# Designing a minibinder against 5-demethoxyubiquinone hydroxylase

The target was mitochondrial 5-demethoxyubiquinone hydroxylase.

Target sequence: MQASQARSLTCLVCRTHRYAAQAIRRSPLLARHASSEARRQAMIDRIIRVDHAGEVGADRIYAGQMAILGKTSVGSVIQEMWDQEKHHRETFERLVPERRVRPTVLLPVWNIAGFVLGASTALLGKEGAMACTVAVEESIGEHYNSQIRELLEDDPEEHAELLKIIKEFRDEELEHLDKGLEHDAEQAPMYSALSNVIKAGCSAAIWLSERI

Starting minibinder: RRRFRKAMKKLIKKIKEMFKELKKKKDNDDDDDDDGNGKLSPGAVISFLADFMILIFAVVEEL

Predicted complex (target, then binder):
């Protein structure tokens, strides 16, 4: 009886699952609602995954800059911006499990890449480090703006918490951009080429983190 | 797996070459203000970052 009962329960579960799939296929309204809800969840997952990856990367960039320039006069400016990025990173590290988002598998890559980027540009001096900050913060700020538009177009009331966080962080990233410009970012040697390479890297990293 | 190891070995070689170039420029330059401020070549940093991005894509392909 126990073995027969176990086989019957297994068959019943399989049959019930098959019937539910058939009902979804036969009811276009149910399929459309399931698809719309899946699209919204995928949007939220993508936004939090990318923003978490971006804040991890930004944290590591400042860590790399501090490793080279920490004992120089600009070190206090970098530390101030890094402290704000630590708060940004901590916020998304809380949101990831809270919203049940899969973090990107590329986090170890971004940990290394961010530090390498920050340190290598800081080896060009203060102006190189600030040029890196300006390029990265501009890329992140533009991406945050596009996310804000997506969330507003979907449902501002449903996304109120996320909108508040992203708007606040976007504004703080723009403050970091302004600080970089104030500390001679545009005087970096080959500034336009350096900026364009960094922005291309940021765009590729965002694209990859949204998908992987 | 072979692409990843190949790309990593190539990048390690470039990192070593870049640090050798940086050390040679520092050793050859006396304490001149113009030379001291521009110790690393911006072209070397840009080339390194490009190669680093190539390694990152190789890592992604292995995933």
């Amino acid at each position: 009886m126990q073995a027969s009962q176990a086989r019957s329960l297994t068959c019943l579960v399989c049959r019930t699952h098959r019937y539910a799939a058939q009902a979804i296929r036969r009811s276009p309204l149910l399929a459309r609602h399931a698809s719309s809800e899946a699209r919204r969840q995928a949007m939220i997952d993508r936004i939090i995954r990318v923003d978490h990856a971006g804040e991890v990367g930004a944290d590591r960039i400042y860590a790399g800059q501090m490793a080279i320039l920490g004992k120089t006069s600009v070190g206090s400016v970098i530390q101030e911006m890094w402290d704000q990025e630590k708060h940004h990173r901590e916020t998304f590290e809380r949101l990831v499990p809270e919203r049940r988002v899969r973090p990107t598998v590329l986090l170890p890559v971004w940990n290394i890449a961010g530090f390498v980027l920050g340190a290598s540009t800081a080896l060009l001096g203060k102006e190189g480090a600030m040029a890196c900050t300006v390029a990265v913060e501009e890329s992140i700020g533009e991406h945050y703006n596009s996310q804000i538009r997506e969330l507003l177009e979907d449902d501002p009331e449903e996304h109120a918490e996320l909108l508040k966080i992203i708007k606040e962080f976007r504004d703080e990233e723009l403050e970091h951009l302004d600080k970089g410009l104030e500390h001679d970012a545009e005087q970096a040697p080959m500034y336009s080429a350096l900026s364009n390479v960094i922005k291309a890297g940021c765009s590729a990293a965002i694209w990859l983190s949204e998908r992987i | 797996r072979r692409r990843f190891r190949k790309a990593m070995k190539k990048l390690i070689k470039k990192i070593k070459e870049m640090f050798k170039e940086l050390k040679k420029k520092k050793d050859n330059d006396d304490d001149d203000d113009d030379d001291g401020n521009g110790k690393l070549s911006p072209g070397a940093v840009i080339s390194f970052l490009a190669d680093f991005m190539i390694l990152i894509f190789a890592v992604v392909e292995e995933l």

Every structure and binding outcome here was predicted from models of the complex, and none was measured.

1. The first design combined V45I, F48I and F52A, and in their presence predicted binding appeared diminished. All three positions lay on the binder's second helix, where V45 had rested against the target's S120 and L124, F48 against its V116 and S120, and F52 against its I112, A113 and V116. The mutant could not be placed reliably on the target, so it had no new contacts to inspect. Removing two aromatic rings may have left this largely hydrophobic stretch poorly covered, but no single mutation could be blamed. The starting design remained the running best.

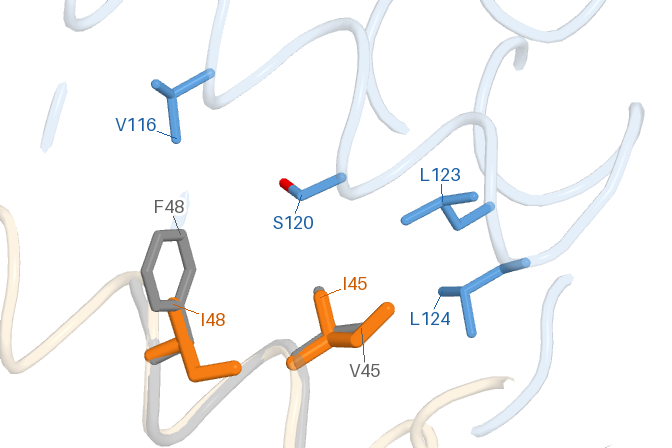
The binder's V45I and F48I beside target residues V116, S120, L123 and L124, with old side chains in gray, new ones in orange and the target's residues in blue. Here and below, any dashes link polar atoms that lie close in one sampled model; a bond that most other predictions lack is treated as absent in the text.

2. Next came P42A, G43K and F48I, which the model suggested left affinity lower than before. Near the start of the binder's second helix, P42 had nestled against the target's loop residues P189 and M190, and G43 had just grazed that methionine. Farther along, binder F48 had covered target V116 and S120. No dependable binding arrangement emerged for the variant. Losing the rigid proline or the broad phenyl ring could have mattered, though the effects could not be separated, and the design was set aside.

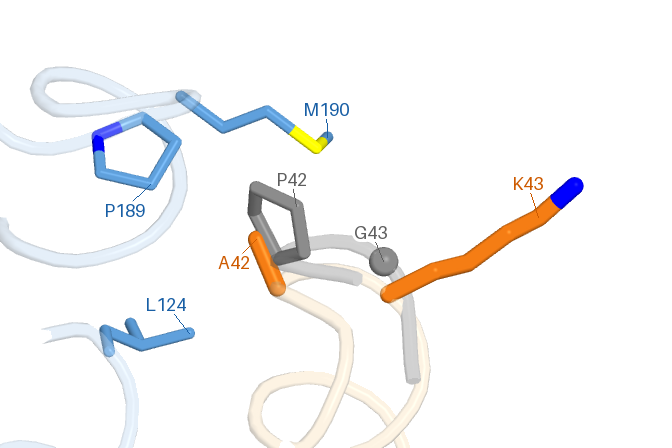
Binder mutations P42A and G43K, with the target's L124, P189 and M190.

3. With F48Y, F52Y and V60Y together, predicted binding went down. The binder's two phenylalanines had lain along the target helix that carries I112, A113, V116 and S120, while V60, near the binder's C-terminus, had met the target's L106 and L208. The model could not say with confidence where the tyrosine version would sit. Tyrosine carries a hydroxyl that is costly to bury without a hydrogen-bond partner, and it is much bulkier than valine. Either feature might have suited these mostly oily surfaces badly, and none of the tyrosines was kept.

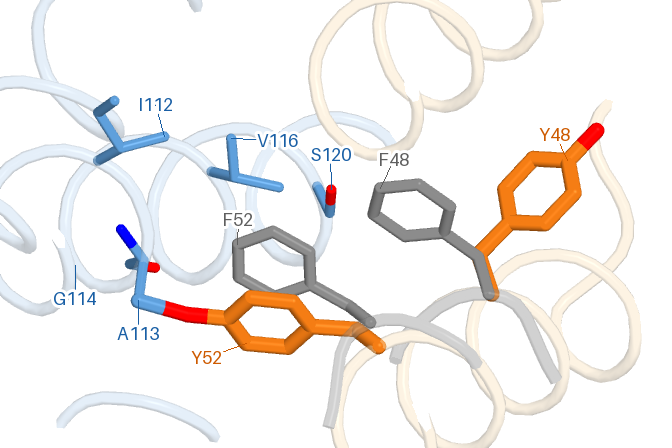
F52Y and F48Y on the binder, alongside target residues I112, A113, G114, V116 and S120.

4. Against the running best, the variant carrying N37T, P42L and V60I lost on predicted affinity. N37 sat in the binder's connecting loop and had made no lasting contact with the target. Binder P42 had leaned on target P189 and M190, and binder V60 on target L106 and L208. The mutations thus altered both ends of the binding helix at once, and its position became uncertain. Leucine and isoleucine are both hydrophobic, so a poorer fit in shape was one possibility, although the loop mutation could also have contributed. The starting design stayed in place.

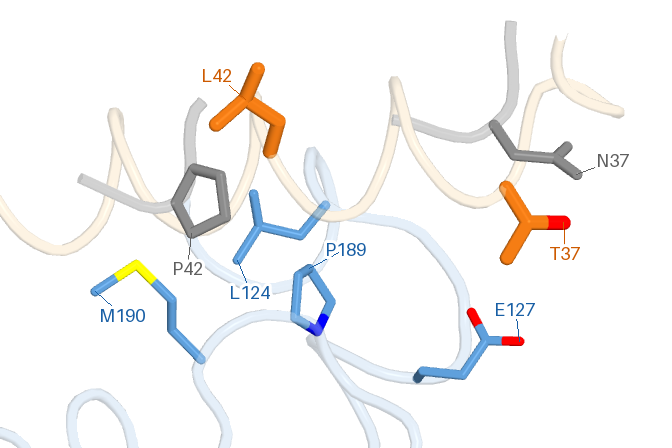
The binder's P42L and N37T, overlaid on the earlier design's pose, with target residues L124, E127, P189 and M190.

5. In the presence of L49Y alone, modeled binding appeared weaker. L49 lay midway along the binder's second helix and had been in contact with the target's L117, a leucine pairing typical of helices that pack together. With tyrosine there, no trustworthy complex was predicted. A stiff ring with a polar tip probably fitted this spot less well than a smaller, purely nonpolar side chain. The leucine was retained.

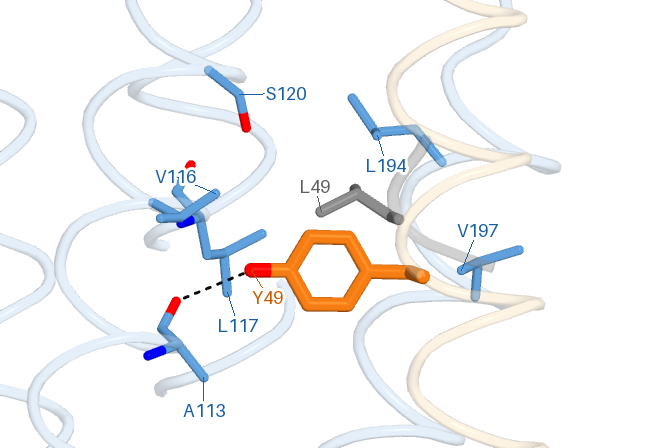
Binder mutation L49Y among the target's A113, V116, L117, S120, L194 and V197.

6. The model suggested that pairing L40M with V60Y lowered affinity for the target. At opposite ends of the binder's second helix, L40 had touched the target's L123, and V60 its L106 and L208. The variant's placement was too uncertain to show what replaced those contacts. V60Y had now appeared in two unsuccessful designs, which hinted that a large, partly polar ring was unwelcome beside those target leucines. It had company both times, however, so the evidence was circumstantial. Neither mutation was carried forward.

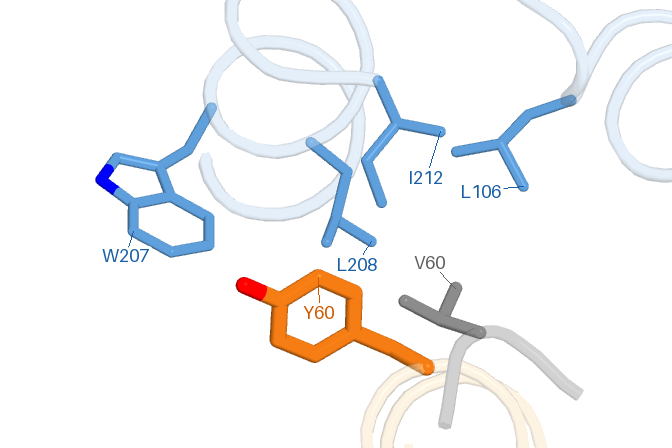
The binder's V60Y with target residues L106, W207, L208 and I212.

7. When P42I was the only mutation, computed binding dropped. The binder's proline had sat against P189 and M190 of the target, whereas the isoleucine variant found no convincing way to dock. Alanine and leucine had been tried here only alongside other mutations, so this design isolated the position. Proline restricts the backbone and is often comfortable in the first turn of a helix, and its compact ring may also have matched the target's loop. Hydrophobicity alone seemed insufficient, and P42 stayed.

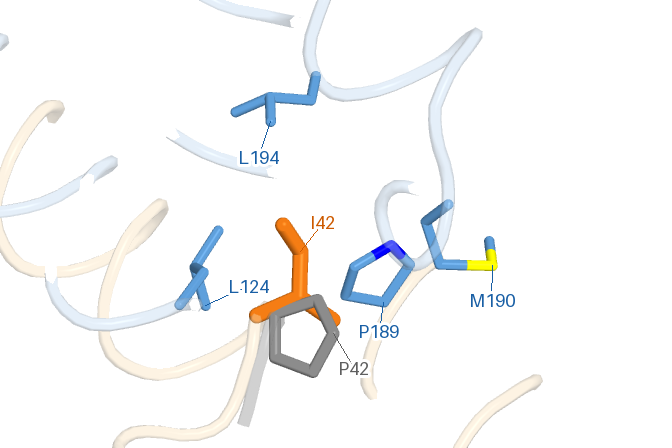
P42I on the binder, near the target's L124, P189, M190 and L194.

8. Compared with the running best, still the starting design, the S41M variant lost on predicted affinity. S41, at the head of the binder's second helix, had only brushed the target's L124. A methionine could in principle have reached farther across that hydrophobic surface, but the model gave no reliable picture of the complex, so contacts did not explain the result. Serine often stabilizes the start of a helix by hydrogen bonding to the backbone, which might have mattered in this particular sequence. The design was dropped.

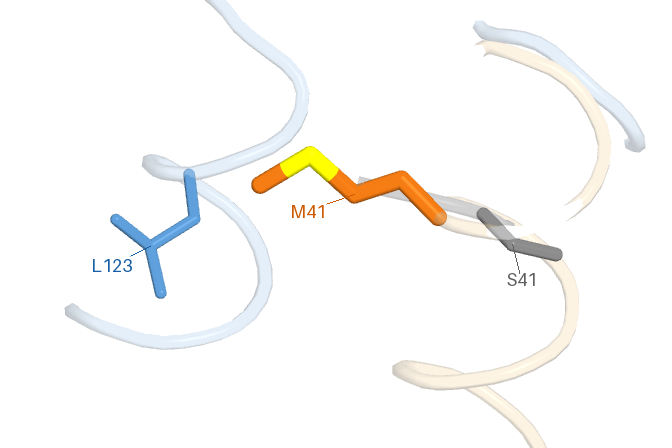
The binder's S41M next to target residue L123.

9. With L49K in place, binding appeared diminished in the prediction. The mutation swapped the binder leucine that had lain against target L117 for a positively charged side chain, and the binder no longer had a well-defined position. Burying a charge in a hydrophobic interface means stripping away its water with little in return. Together with the tyrosine result, this suggested that position 49 preferred a fully nonpolar side chain. The running best was unchanged.

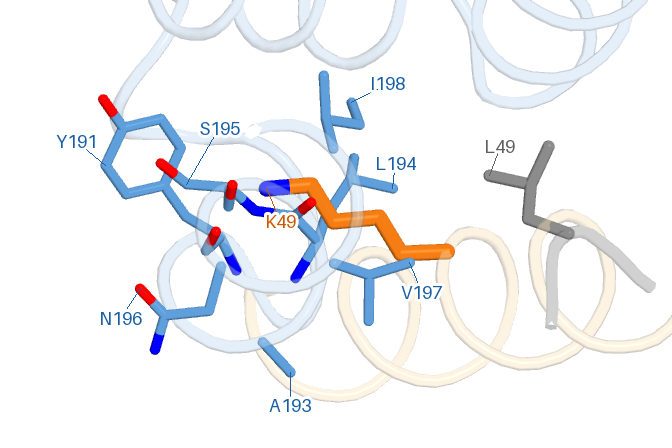
Binder mutation L49K, overlaid on the earlier design's pose, with target residues including Y191, A193, L194, V197 and I198.

10. For F19W, the model suggested that affinity was higher than before. Position 19 belonged to the binder's first helix, and neither the old phenylalanine nor the new tryptophan made a consistent contact with the target in this comparison. The contacts therefore offered no explanation. The larger indole ring may have changed how the binder's two helices sat together, but that was only a guess. F19W was carried forward in the new running best.

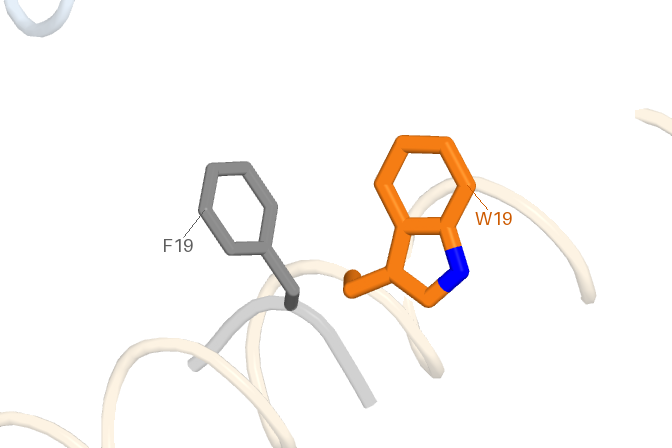
The binder's F19W, with no target residue near enough to be drawn.

11. When G43K and M53I were added, predicted binding went up. Binder G43 had only skimmed the target's M190, and the lysine now settled against it. Binder M53 had been in glancing contact with target V197 and G201, and the isoleucine fitted more closely against G201. The binder's L49 also gained a contact with target V197. Lysine's hydrocarbon stem can lie along a methionine while its charge stays in water, and a branched side chain can fill the hollow that glycine leaves on a helix. Either could have helped, and both mutations were kept, even though G43K had been part of the unsuccessful second design.

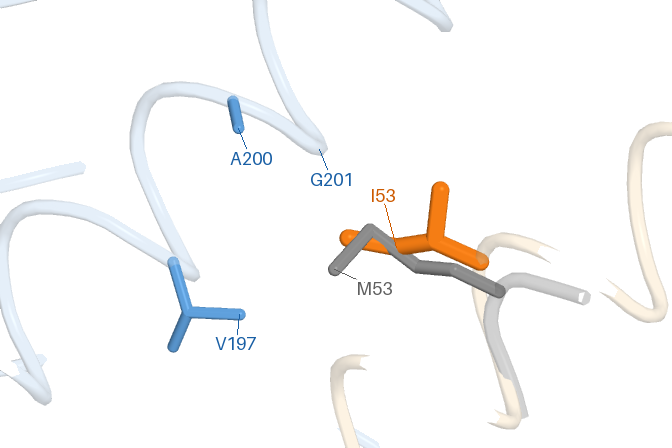
M53I on the binder, facing target residues V197, A200 and G201.

12. Against the running best, the F52L variant won on predicted affinity. The binder's phenylalanine had been touching A113 and V116 of the target, and the leucine held on to just A113, so added contact could not account for the gain. Leucine remains hydrophobic, favors helices and takes up less room, which may have let the neighboring side chains seat more comfortably. The earlier alanine and tyrosine variants were compatible with a preference for a medium-sized nonpolar residue here, though neither had been tested alone. F52L joined the running best.

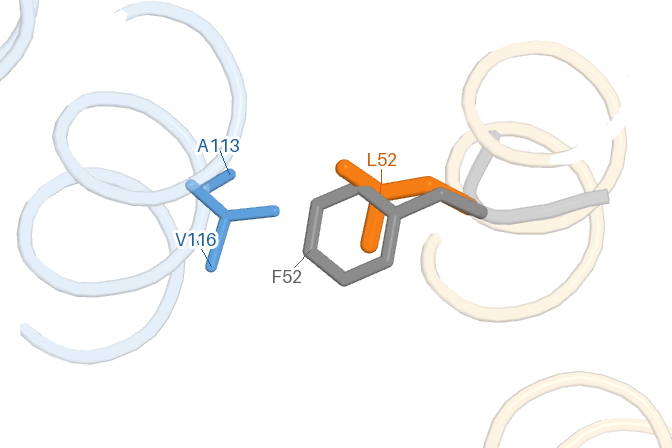
The binder's F52L beside the target's A113 and V116.

13. In the presence of F48I, this time as a single mutation, predicted binding appeared greatly diminished. The binder's phenyl ring had spanned target V116 and S120, but the isoleucine scarcely reached V116. Binder residues I15 and L52 both picked up contact with that target valine, evidently without making up the difference. Position 48 seemed to need the reach and flat face of the ring, perhaps because the target's small S120 left space to fill. This also made F48I a plausible contributor to the first two results. The phenylalanine was kept.

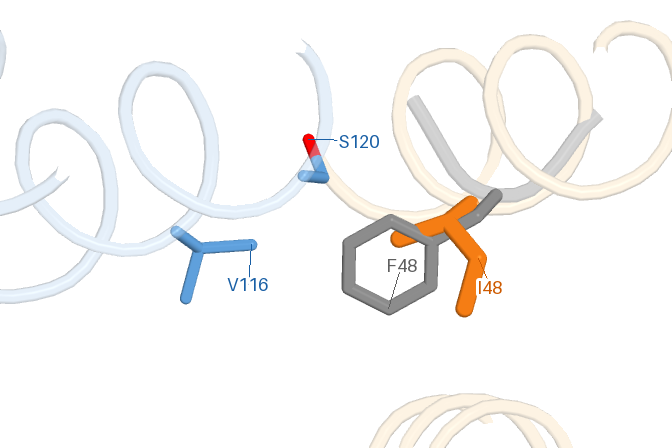
Binder mutation F48I with target residues V116 and S120.

14. The model suggested that M18N, S41M and A50I together raised affinity. Binder position 18, on the first helix, had no stable target contact before or after. Where the binder's S41 had only grazed target L124, M41 lay across both L123 and L124, and binder I50 turned alanine's faint touch on target V197 into close packing. Binder L49 lost its own contact with that valine, while M8, L11 and I12 of the first helix gained contacts with the target's P108, V109 and I112, respectively. Broader hydrophobic coverage probably lay behind the gain, but no one mutation could take the credit. S41M alone had been unfavorable in the starting design, so either its effect depended on context or its companions outweighed it. All three were carried forward.

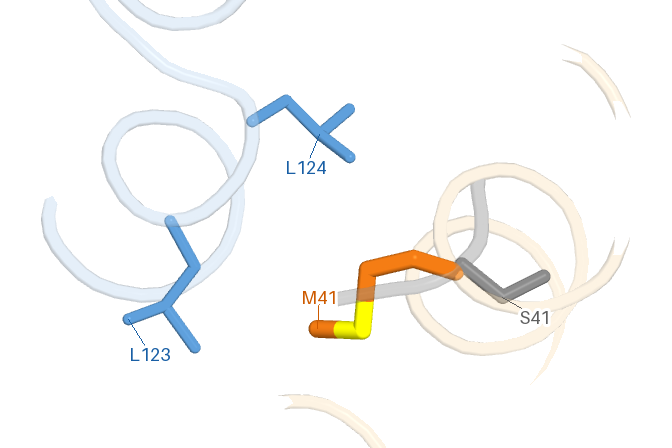
S41M on the binder, alongside the target's L123 and L124.

15. Set against the running best, the variant with S47A and V59I lost heavily on predicted affinity. Both positions lay on the binder's second helix, where S47 had made no persistent target contact and V59 had only just reached the target's V109. After these modest changes, the model could no longer settle on a credible complex. The old contacts did not explain so large a drop. A disturbance of the packing between the binder's own helices was conceivable, and both mutations were discarded.

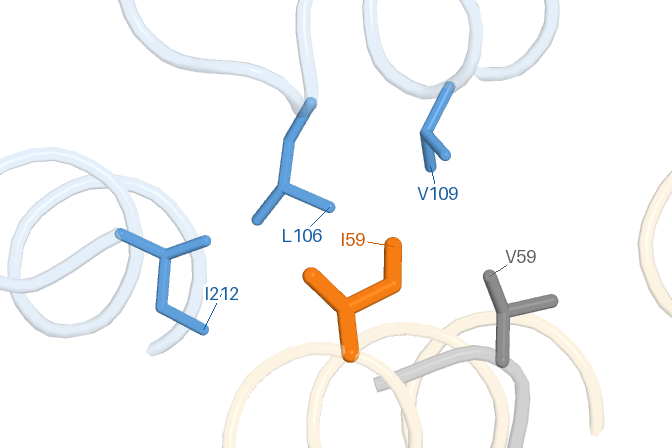
The binder's V59I, overlaid on the earlier design's pose, with target residues L106, V109 and I212.

The overall best was design 14, which carried M18N, F19W, S41M, G43K, A50I, F52L and M53I. It was predicted to bind far better than the starting design, and its interface was modeled with confidence.

Final sequence: RRRFRKAMKKLIKKIKENWKELKKKKDNDDDDDDDGNGKLMPKAVISFLIDLIILIFAVVEEL

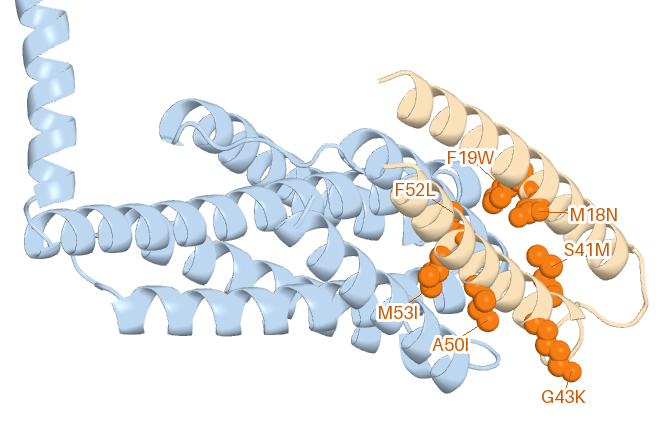
The whole final complex, with the target in pale blue, the binder in pale orange and the side chains that differ from the start as orange spheres.

What the predictions favored against this target was a long hydrophobic face, carried mainly by the binder's second helix. The clearest preferences were for proline at binder position 42, against the target's L124, P189 and M190; phenylalanine at 48, across its V116 and S120; leucine at 49, on its L117; and leucine over phenylalanine at 52, beside its A113 and V116. The binder's nonpolar V45, I46, I56, F57 and V60 extended that face. Its M41, K43, I50 and I53 added packing against the target's L123 and L124, M190, V197 and G201, respectively, although each was favored only as part of a group of mutations.

The best predicted complex also drew on the binder's first helix. Its hydrophobic M8, L11 and I12 covered the target's P108, V109 and I112. Tryptophan was favored at binder position 19, and despite having no steady contact when introduced, it ended up against target A119, S120 and L123. Binder L22 also met L123, and binder K26 formed a hydrogen bond to that target residue's backbone.

The predictions argued against replacing the binder's P42, trading the ring at 48 for isoleucine, or putting a polar or charged group at 49. They also disfavored the combinations that put tyrosine along the binding face, and the pairing of S47A with V59I. Overall, they favored nonpolar side chains sized to each spot, with each mutation judged in the context of the sequence around it.